# Designing a minibinder for a fungal NUDIX domain

The target is a NUDIX hydrolase domain-like protein from Aspergillaceae.

Target sequence: MDTYGNSLDAKGRPIVRTGVNAFVFRPDGTFLMGIRKGSHGAGTWGLPGGHLEFGESLEECVHRELKEETDLEVSNVQFFTVTNDFFTNEKKHYTTNFFTAKVMDSEKEAQIMEPNKCDEWAWFTWEEVMDYYREGEDKENKFKEGPLFLPTASLILQREELHPLGFHLMKSVPKTKFVKE

Starting binder: SATEEIIEDLPRRLRESGLFTDEQIEQVRQFSRNFFGDSDDLEWFRQFARAKLKALVREARRLQ

Predicted structure:
């Protein structure tokens, strides 16, 4: 491992990791976000997700991470897009695979199953996220403490014409701009 | 059937808006079929389809 906790390749170079994030929808079109804790992006609002593990599919990773972090079960997991994210301060590099999913029990609250990784779960619209990102909005919002998690900001920056409820209608090839903190 | 009515309602409303091509509307129909759960989730999908309609129309107007 290097001094930033990265695994190294055979030439001593830090490896690129694969991650997933999921838009977990309720019937009203809101999706889950949480305040990250104890890892890269601590103190930022991000989608639930985590690292792809050896031998699992991306969809299996989504199901596993949601259950582990929130105790929620999801269905209808569908690929949305991917971003290429370099965390300059943490010297970590991910490709982040985004998915959409349906929450199976919309009356069940997301639980903080891993309090060392998350401080709070809340439900957002994409409009709320976009308003917060633009900083030009002079209005009260739910994002009390900090910036968006880098992959979420990457999604907005590189895929501004995409909407998580309408991504399948957009046929443009997304840019793969390398976004740094 | 009730399931077919839900799957077809969003495409119909998108067509009525005048903001979407036939190809885009067909893609919405296919997405709804793939994303829609069993019949026990009808109210879930009715609510979700309404939220999706609002979001899609707002986005289409923003892009014009």
């Amino acid at each position: 491992m290097d001094t930033y906790g990265n695994s190294l390749d055979a030439k001593g170079r830090p490896i690129v990791r694969t991650g997933v994030n999921a838009f977990v929808f309720r019937p009203d079109g809101t999706f889950l976000m949480g305040i990250r804790k104890g890892s890269h992006g601590a103190g930022t609002w991000g989608l639930p997700g985590g690292h792809l593990e050896f031998g699992e599919s991306l969809e299996e990773c989504v199901h596993r991470e949601l259950k582990e972090e929130t105790d929620l079960e999801v269905s209808n997991v569908q690929f949305f897009t991917v971003t290429n994210d370099f965390f300059t301060n943490e010297k970590k590099h991910y490709t982040t695979n985004f998915f959409t999913a349906k929450v199976m029990d919309s009356e069940k609250e997301a639980q903080i199953m891993e309090p060392n990784k998350c401080d709070e779960w809340a439900w957002f619209t994409w409009e709320e996220v976009m308003d917060y990102y633009r900083e030009g909005e002079d209005k009260e919002n739910k994002f009390k403490e900090g910036p968006l998690f880098l992959p979420t900001a990457s999604l907005i920056l590189q895929r501004e014409e995409l909407h998580p409820l309408g991504f399948h209608l957009m046929k443009s090839v997304p840019k793969t701009k390398f976004v740094k903190e | 059937s009730a399931t077919e009515e839900i799957i077809e309602d969003l495409p119909r409303r998108l067509r009525e808006s005048g903001l979407f091509t036939d190809e885009q509307i067909e893609q919405v129909r296919q997405f709804s079929r793939n994303f829609f759960g069993d019949s026990d989730d009808l109210e879930w999908f009715r609510q979700f389809a309404r939220a999706k309609l609002k979001a899609l129309v707002r986005e289409a107007r923003r892009l014009q």

All structures and effects on binding described here are computer predictions, not measurements.

## Helix 3 and its neighbours

What happens when the binder takes F20H in a loop, with F48P and E59I in helix 3? The mutant is predicted to be severely damaging, and no reliable complex emerges. F48 had rested against target F25, P27, G29 and L165, with a backbone hydrogen bond to P27. Proline lacks both the aromatic ring and the amide hydrogen, and disrupts helices, making it the likeliest culprit.

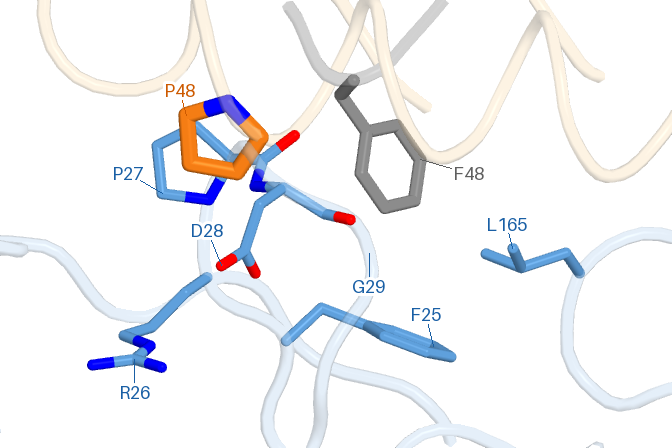
F48P overlaid on the earlier pose near target F25, P27, G29 and L165, with the old side chain gray, the new one orange and target residues blue. In every panel, a dashed line is a polar contact in that particular model; the text counts only contacts that most of the models share.

How do two methionines in helix 3, K52M and R58M, fare? They score above the starting design, and this mutant becomes the incumbent. M52 gives up lysine's hydrogen bond to the backbone of target L165 but still lies against that residue, while M58 keeps arginine's contact with target E127. An uncharged, greasy chain may suit the leucine better, though either mutation could be responsible.

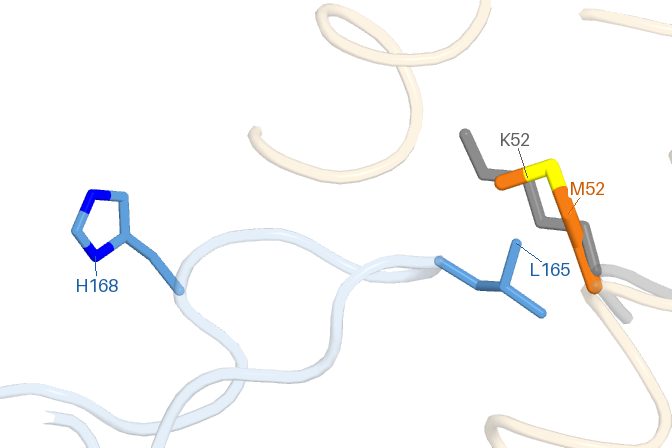
K52M beside target L165 and H168.

And F35P in helix 2, together with A51L in helix 3? The pair scores far below the incumbent, with no dependable pose. F35 had touched target T100, A101 and K102 and made a backbone hydrogen bond to N76. Proline may distort that stretch, or leucine may crowd target D28, which A51 had touched.

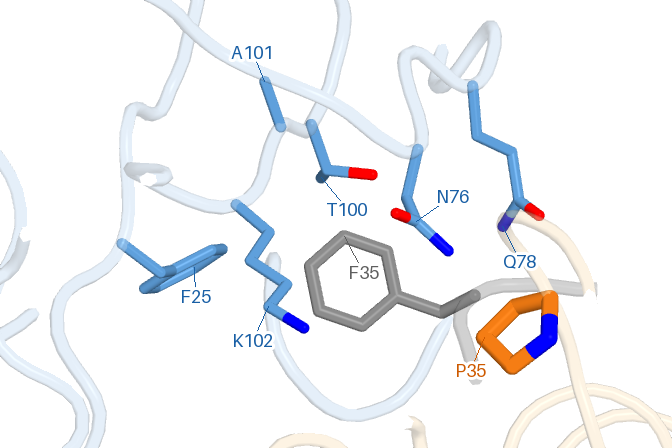
F35P overlaid on the earlier pose near target N76, T100, A101 and K102.

What comes of combining F20M, Q27S, Q47E and E59V? The set is predicted to strengthen binding, and all four are carried forward. Where E59 met only target H163, V59 reaches L162, H163, G166 and L169, a largely nonpolar patch that plausibly prefers valine. M20 gains a hold on target L169 and E47 adds D28 to its P27 contact, while S27 mostly lets go of H168.

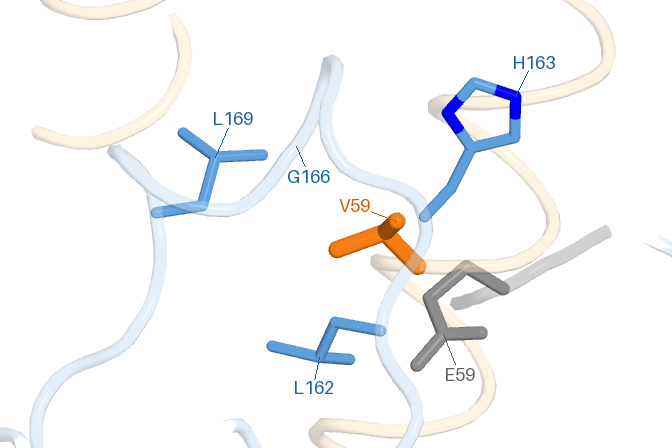
E59V among target L162, H163, G166 and L169, with the old binder overlaid on the new pose.

Where do F45V and F48W, both in helix 3, leave the design? They leave it far below the incumbent. W48 keeps the phenylalanine's contacts, and V45 loses only a glancing touch on target K102, but binder W44 comes away from target F25. The larger ring may displace its neighbour, or valine may weaken the helix; the contacts cannot say which.

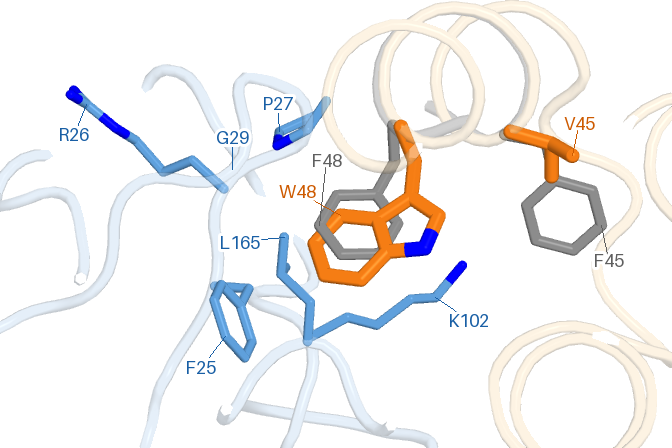
F48W and F45V with target F25, P27, K102 and L165.

## The margins of the interface

What about P11V in helix 1, D40N in a loop and F45L? This mutant is predicted to be advantageous and takes over as the incumbent. Positions 11 and 40 make no lasting target contact, and L45 only grazes target K102, as F45 did. Elsewhere, binder S27 gains hydrogen bonds to target H168 and the G166 backbone, and binder Q24 meets F167. The effect seems indirect, perhaps because removing proline steadies helix 1.

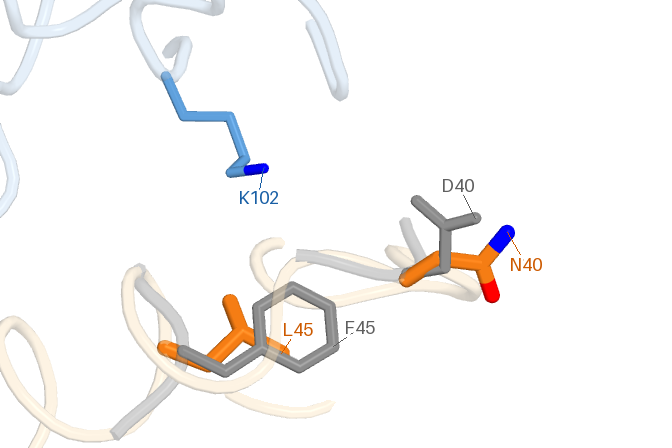
F45L and D40N with target K102.

Does anything change with R13E in helix 1 and R50K and L53A in helix 3? The mutations are predicted to be tolerated, scoring about level with the incumbent, which stays. None of these positions holds the target before or after, which probably explains why even a charge reversal matters so little.

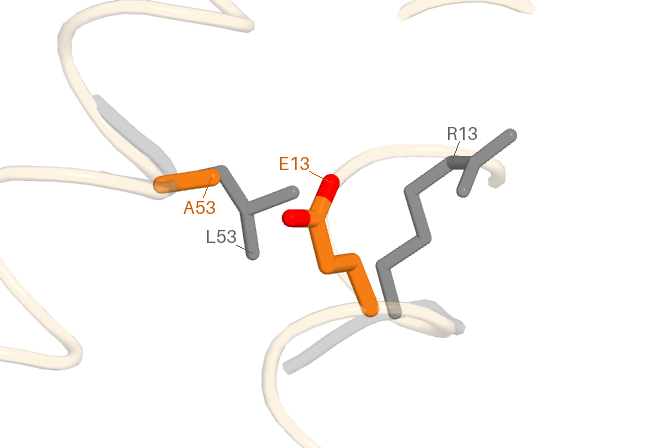
R13E and L53A, with no target residue close enough to draw.

How does the binder respond to M20F, L45N, E47S and M52A? Together they are predicted to weaken binding. N45 gains a hydrogen bond to target K102, and S47 one to the P27 backbone. However, A52 scarcely reaches target L165, F20 loses methionine's contact with F167, and binder S27 no longer hydrogen-bonds to H168. The new polar contacts apparently cannot make up for these losses.

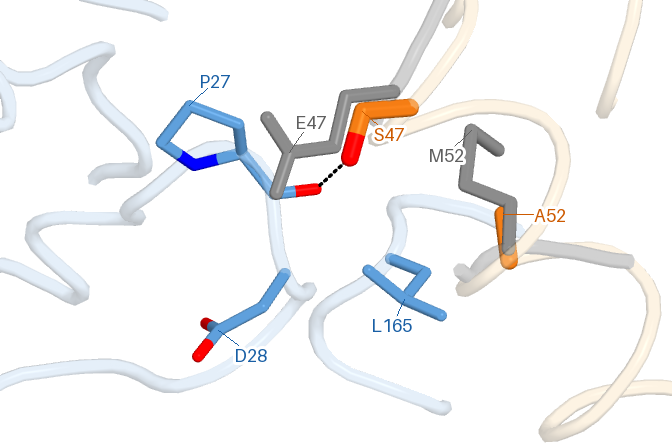
E47S and M52A beside target P27, D28 and L165.

What if M52A comes with S27Q, S39D and V59E? This mutant also scores below the incumbent. D39 forms a salt bridge with target K102 and E59 one with R134, but position 59 leaves target F167, Q27 loses serine's bond to G166, and A52 again falls short of L165. Exposed salt bridges compete with water and may be a poor trade for nonpolar contact.

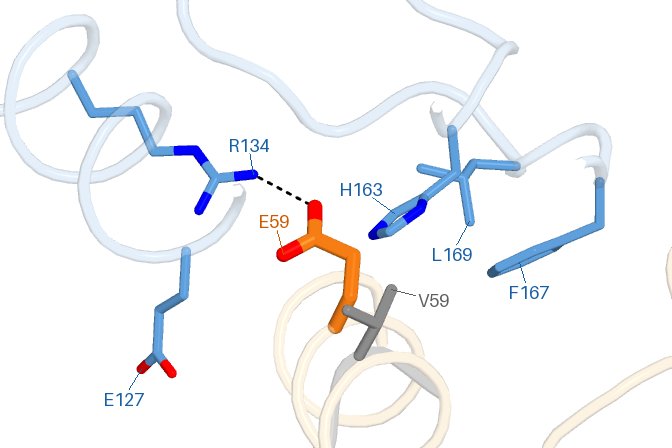
V59E among target E127, R134, H163, F167 and L169.

## The faces of helices 2 and 3

What is the effect of I7T in helix 1, with S32A and F35L in helix 2? The mutant scores above the incumbent and replaces it. L35 keeps target A101 and K102 but gives up F25, T100 and the backbone bond to N76, while binder L56 shifts from target H163 to L165. Positions 7 and 32 stay clear of the target. Alanine may stabilise the helix, but the contacts offer no clear explanation.

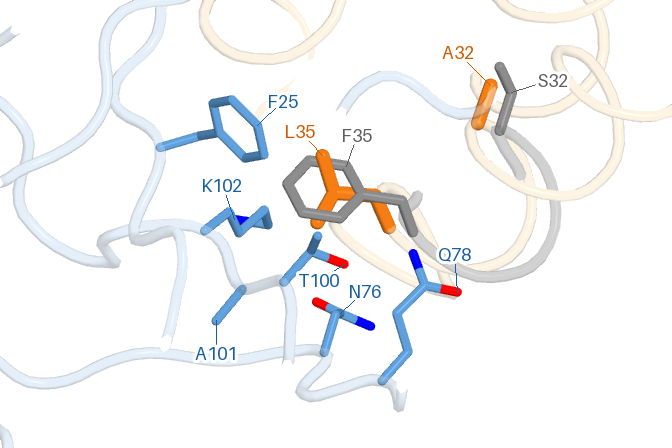
F35L and S32A near target F25, N76, T100, A101 and K102.

How do W44E, M58H and R62K, all in helix 3, compare? They are predicted to weaken binding sharply. W44 had spanned target F25, R26, P27 and K102 and hydrogen-bonded to the V103 backbone; E44 retains only P27 and adds a bond to S106. H58 and K62 make little or no contact, and binder F48 and L56 both lose target L165. Losing the broad indole ring is probably the main cost.

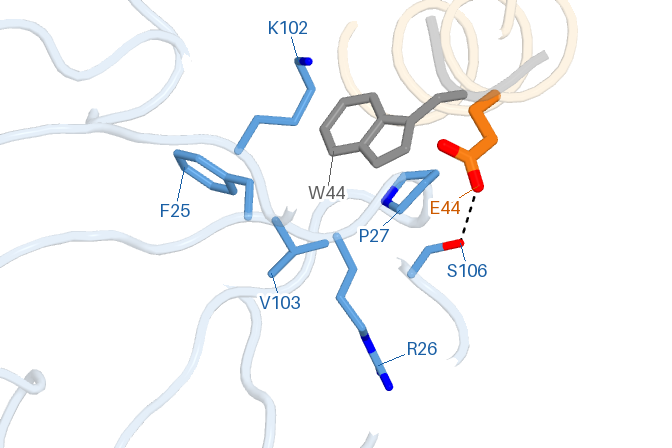
W44E among target F25, R26, P27, K102, V103 and S106.

What follows from V28T and F36Y in helix 2 and L56F in helix 3? A large predicted loss follows, with no credible pose. V28 and L56 had both leaned on target F167, with V28 also bonded backbone to backbone with G166, whereas F36 only brushed N76. A hydroxyl at 28 or a bulky ring at 56 could upset this nonpolar cluster.

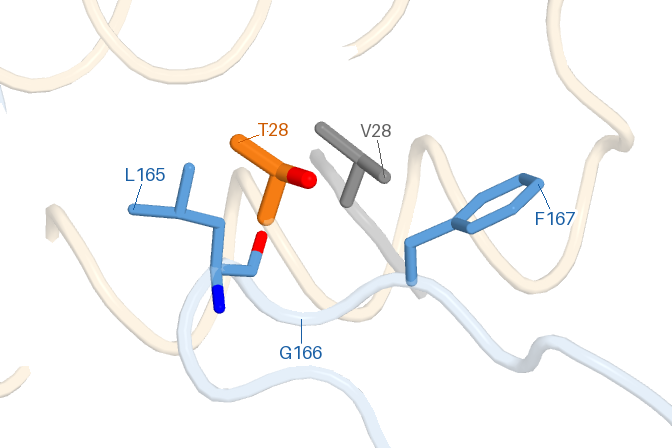
V28T overlaid on the earlier pose beside target L165, G166 and F167.

And S27D, S39L and F48D? The combination is predicted to be very damaging, and the binder finds no settled position. Aspartate at 48 would put a charge where phenylalanine covered target F25, P27 and L165. At 27 it could not donate serine's hydrogen bond to the target G166 backbone. Either seems costlier than changing the peripheral S39.

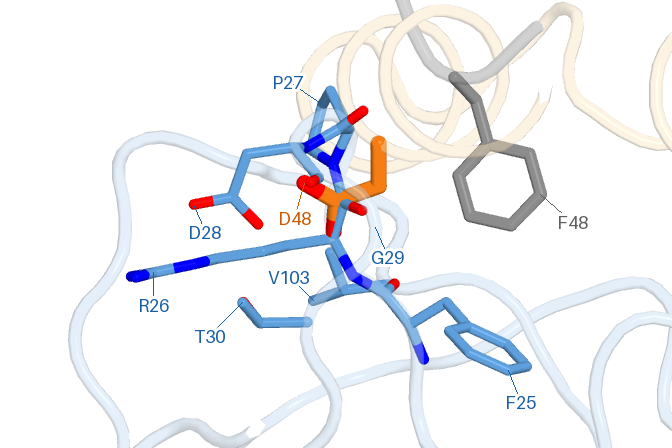
F48D overlaid on the earlier pose near target F25, P27, D28 and G29.

How does V28E fare alongside A51N and R62T? The mutant scores well below the incumbent, again without a trustworthy complex. Glutamate would bring a charge against target F167, and asparagine adds bulk beside target D28. R62 had only skimmed target E127 and D131, so it is the weaker suspect.

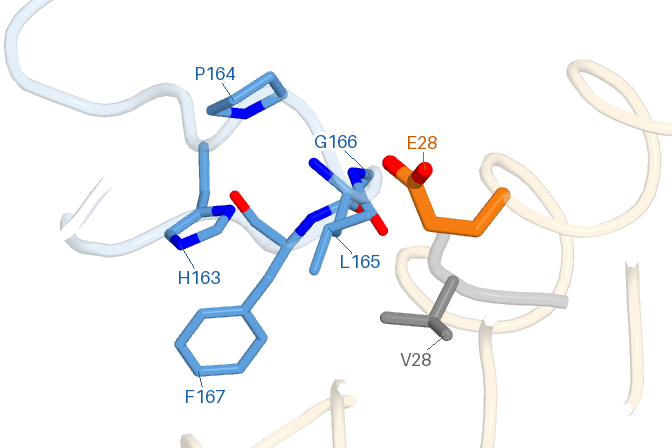
V28E overlaid on the earlier pose near target L165, G166 and F167.

What do S27L, S39D and A51R do? They are predicted to weaken binding greatly. R51 hydrogen-bonds to the backbone of target D28 and D39 pairs with K102, but the binder shifts. L27 cannot make serine's hydrogen bonds, and binder M20 and Q24 lose target F167. Every replacement of A51 has been larger and has come in a much poorer mutant, hinting at limited room, though none was tested alone.

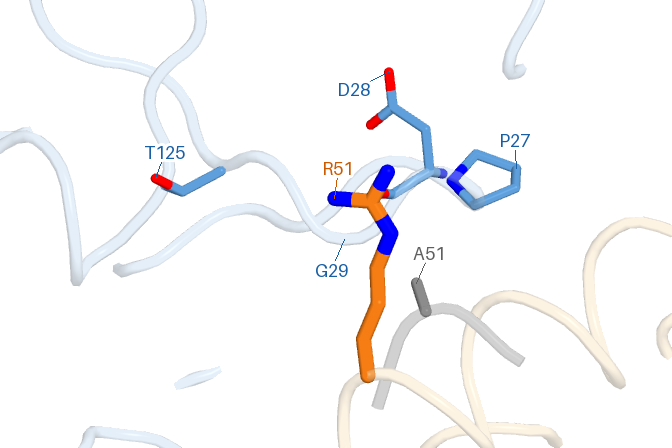
A51R beside target P27, D28 and G29.

## What this target wants

The best design is the mutant that added I7T, S32A and F35L. It scores far above the start and has a confidently predicted interface.

Final binder: SATEEITEDLVRRLRESGLMTDEQIESVRQFARNLFGDSNDLEWLREFARAMLKALVMVARRLQ

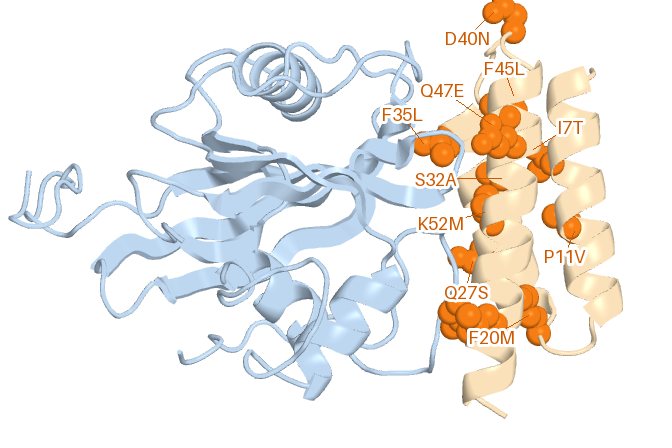
The final complex, with the target pale blue, the binder pale orange and side chains that differ from the start as orange spheres.

The predictions favor nonpolar cover over two target surfaces. Around target F25 and P27, they favor the binder's aromatic W44 and F48, with a small A51 against target D28 and L35 against A101 and K102. Along the target's L165–L169 loop, they favor F31 and the aliphatic M20, V28, M52, L56, V59 and L63. Binder Q24 and S27 supply hydrogen bonds to that loop, and N34 bonds to target Q78.

They argue against proline in the contacting helices, charge at binder positions 28, 44 and 48, extra bulk at 48 or 51, and trading nonpolar contact for exposed polar bonds. Because mutations always came in groups, each of these preferences remains an inference.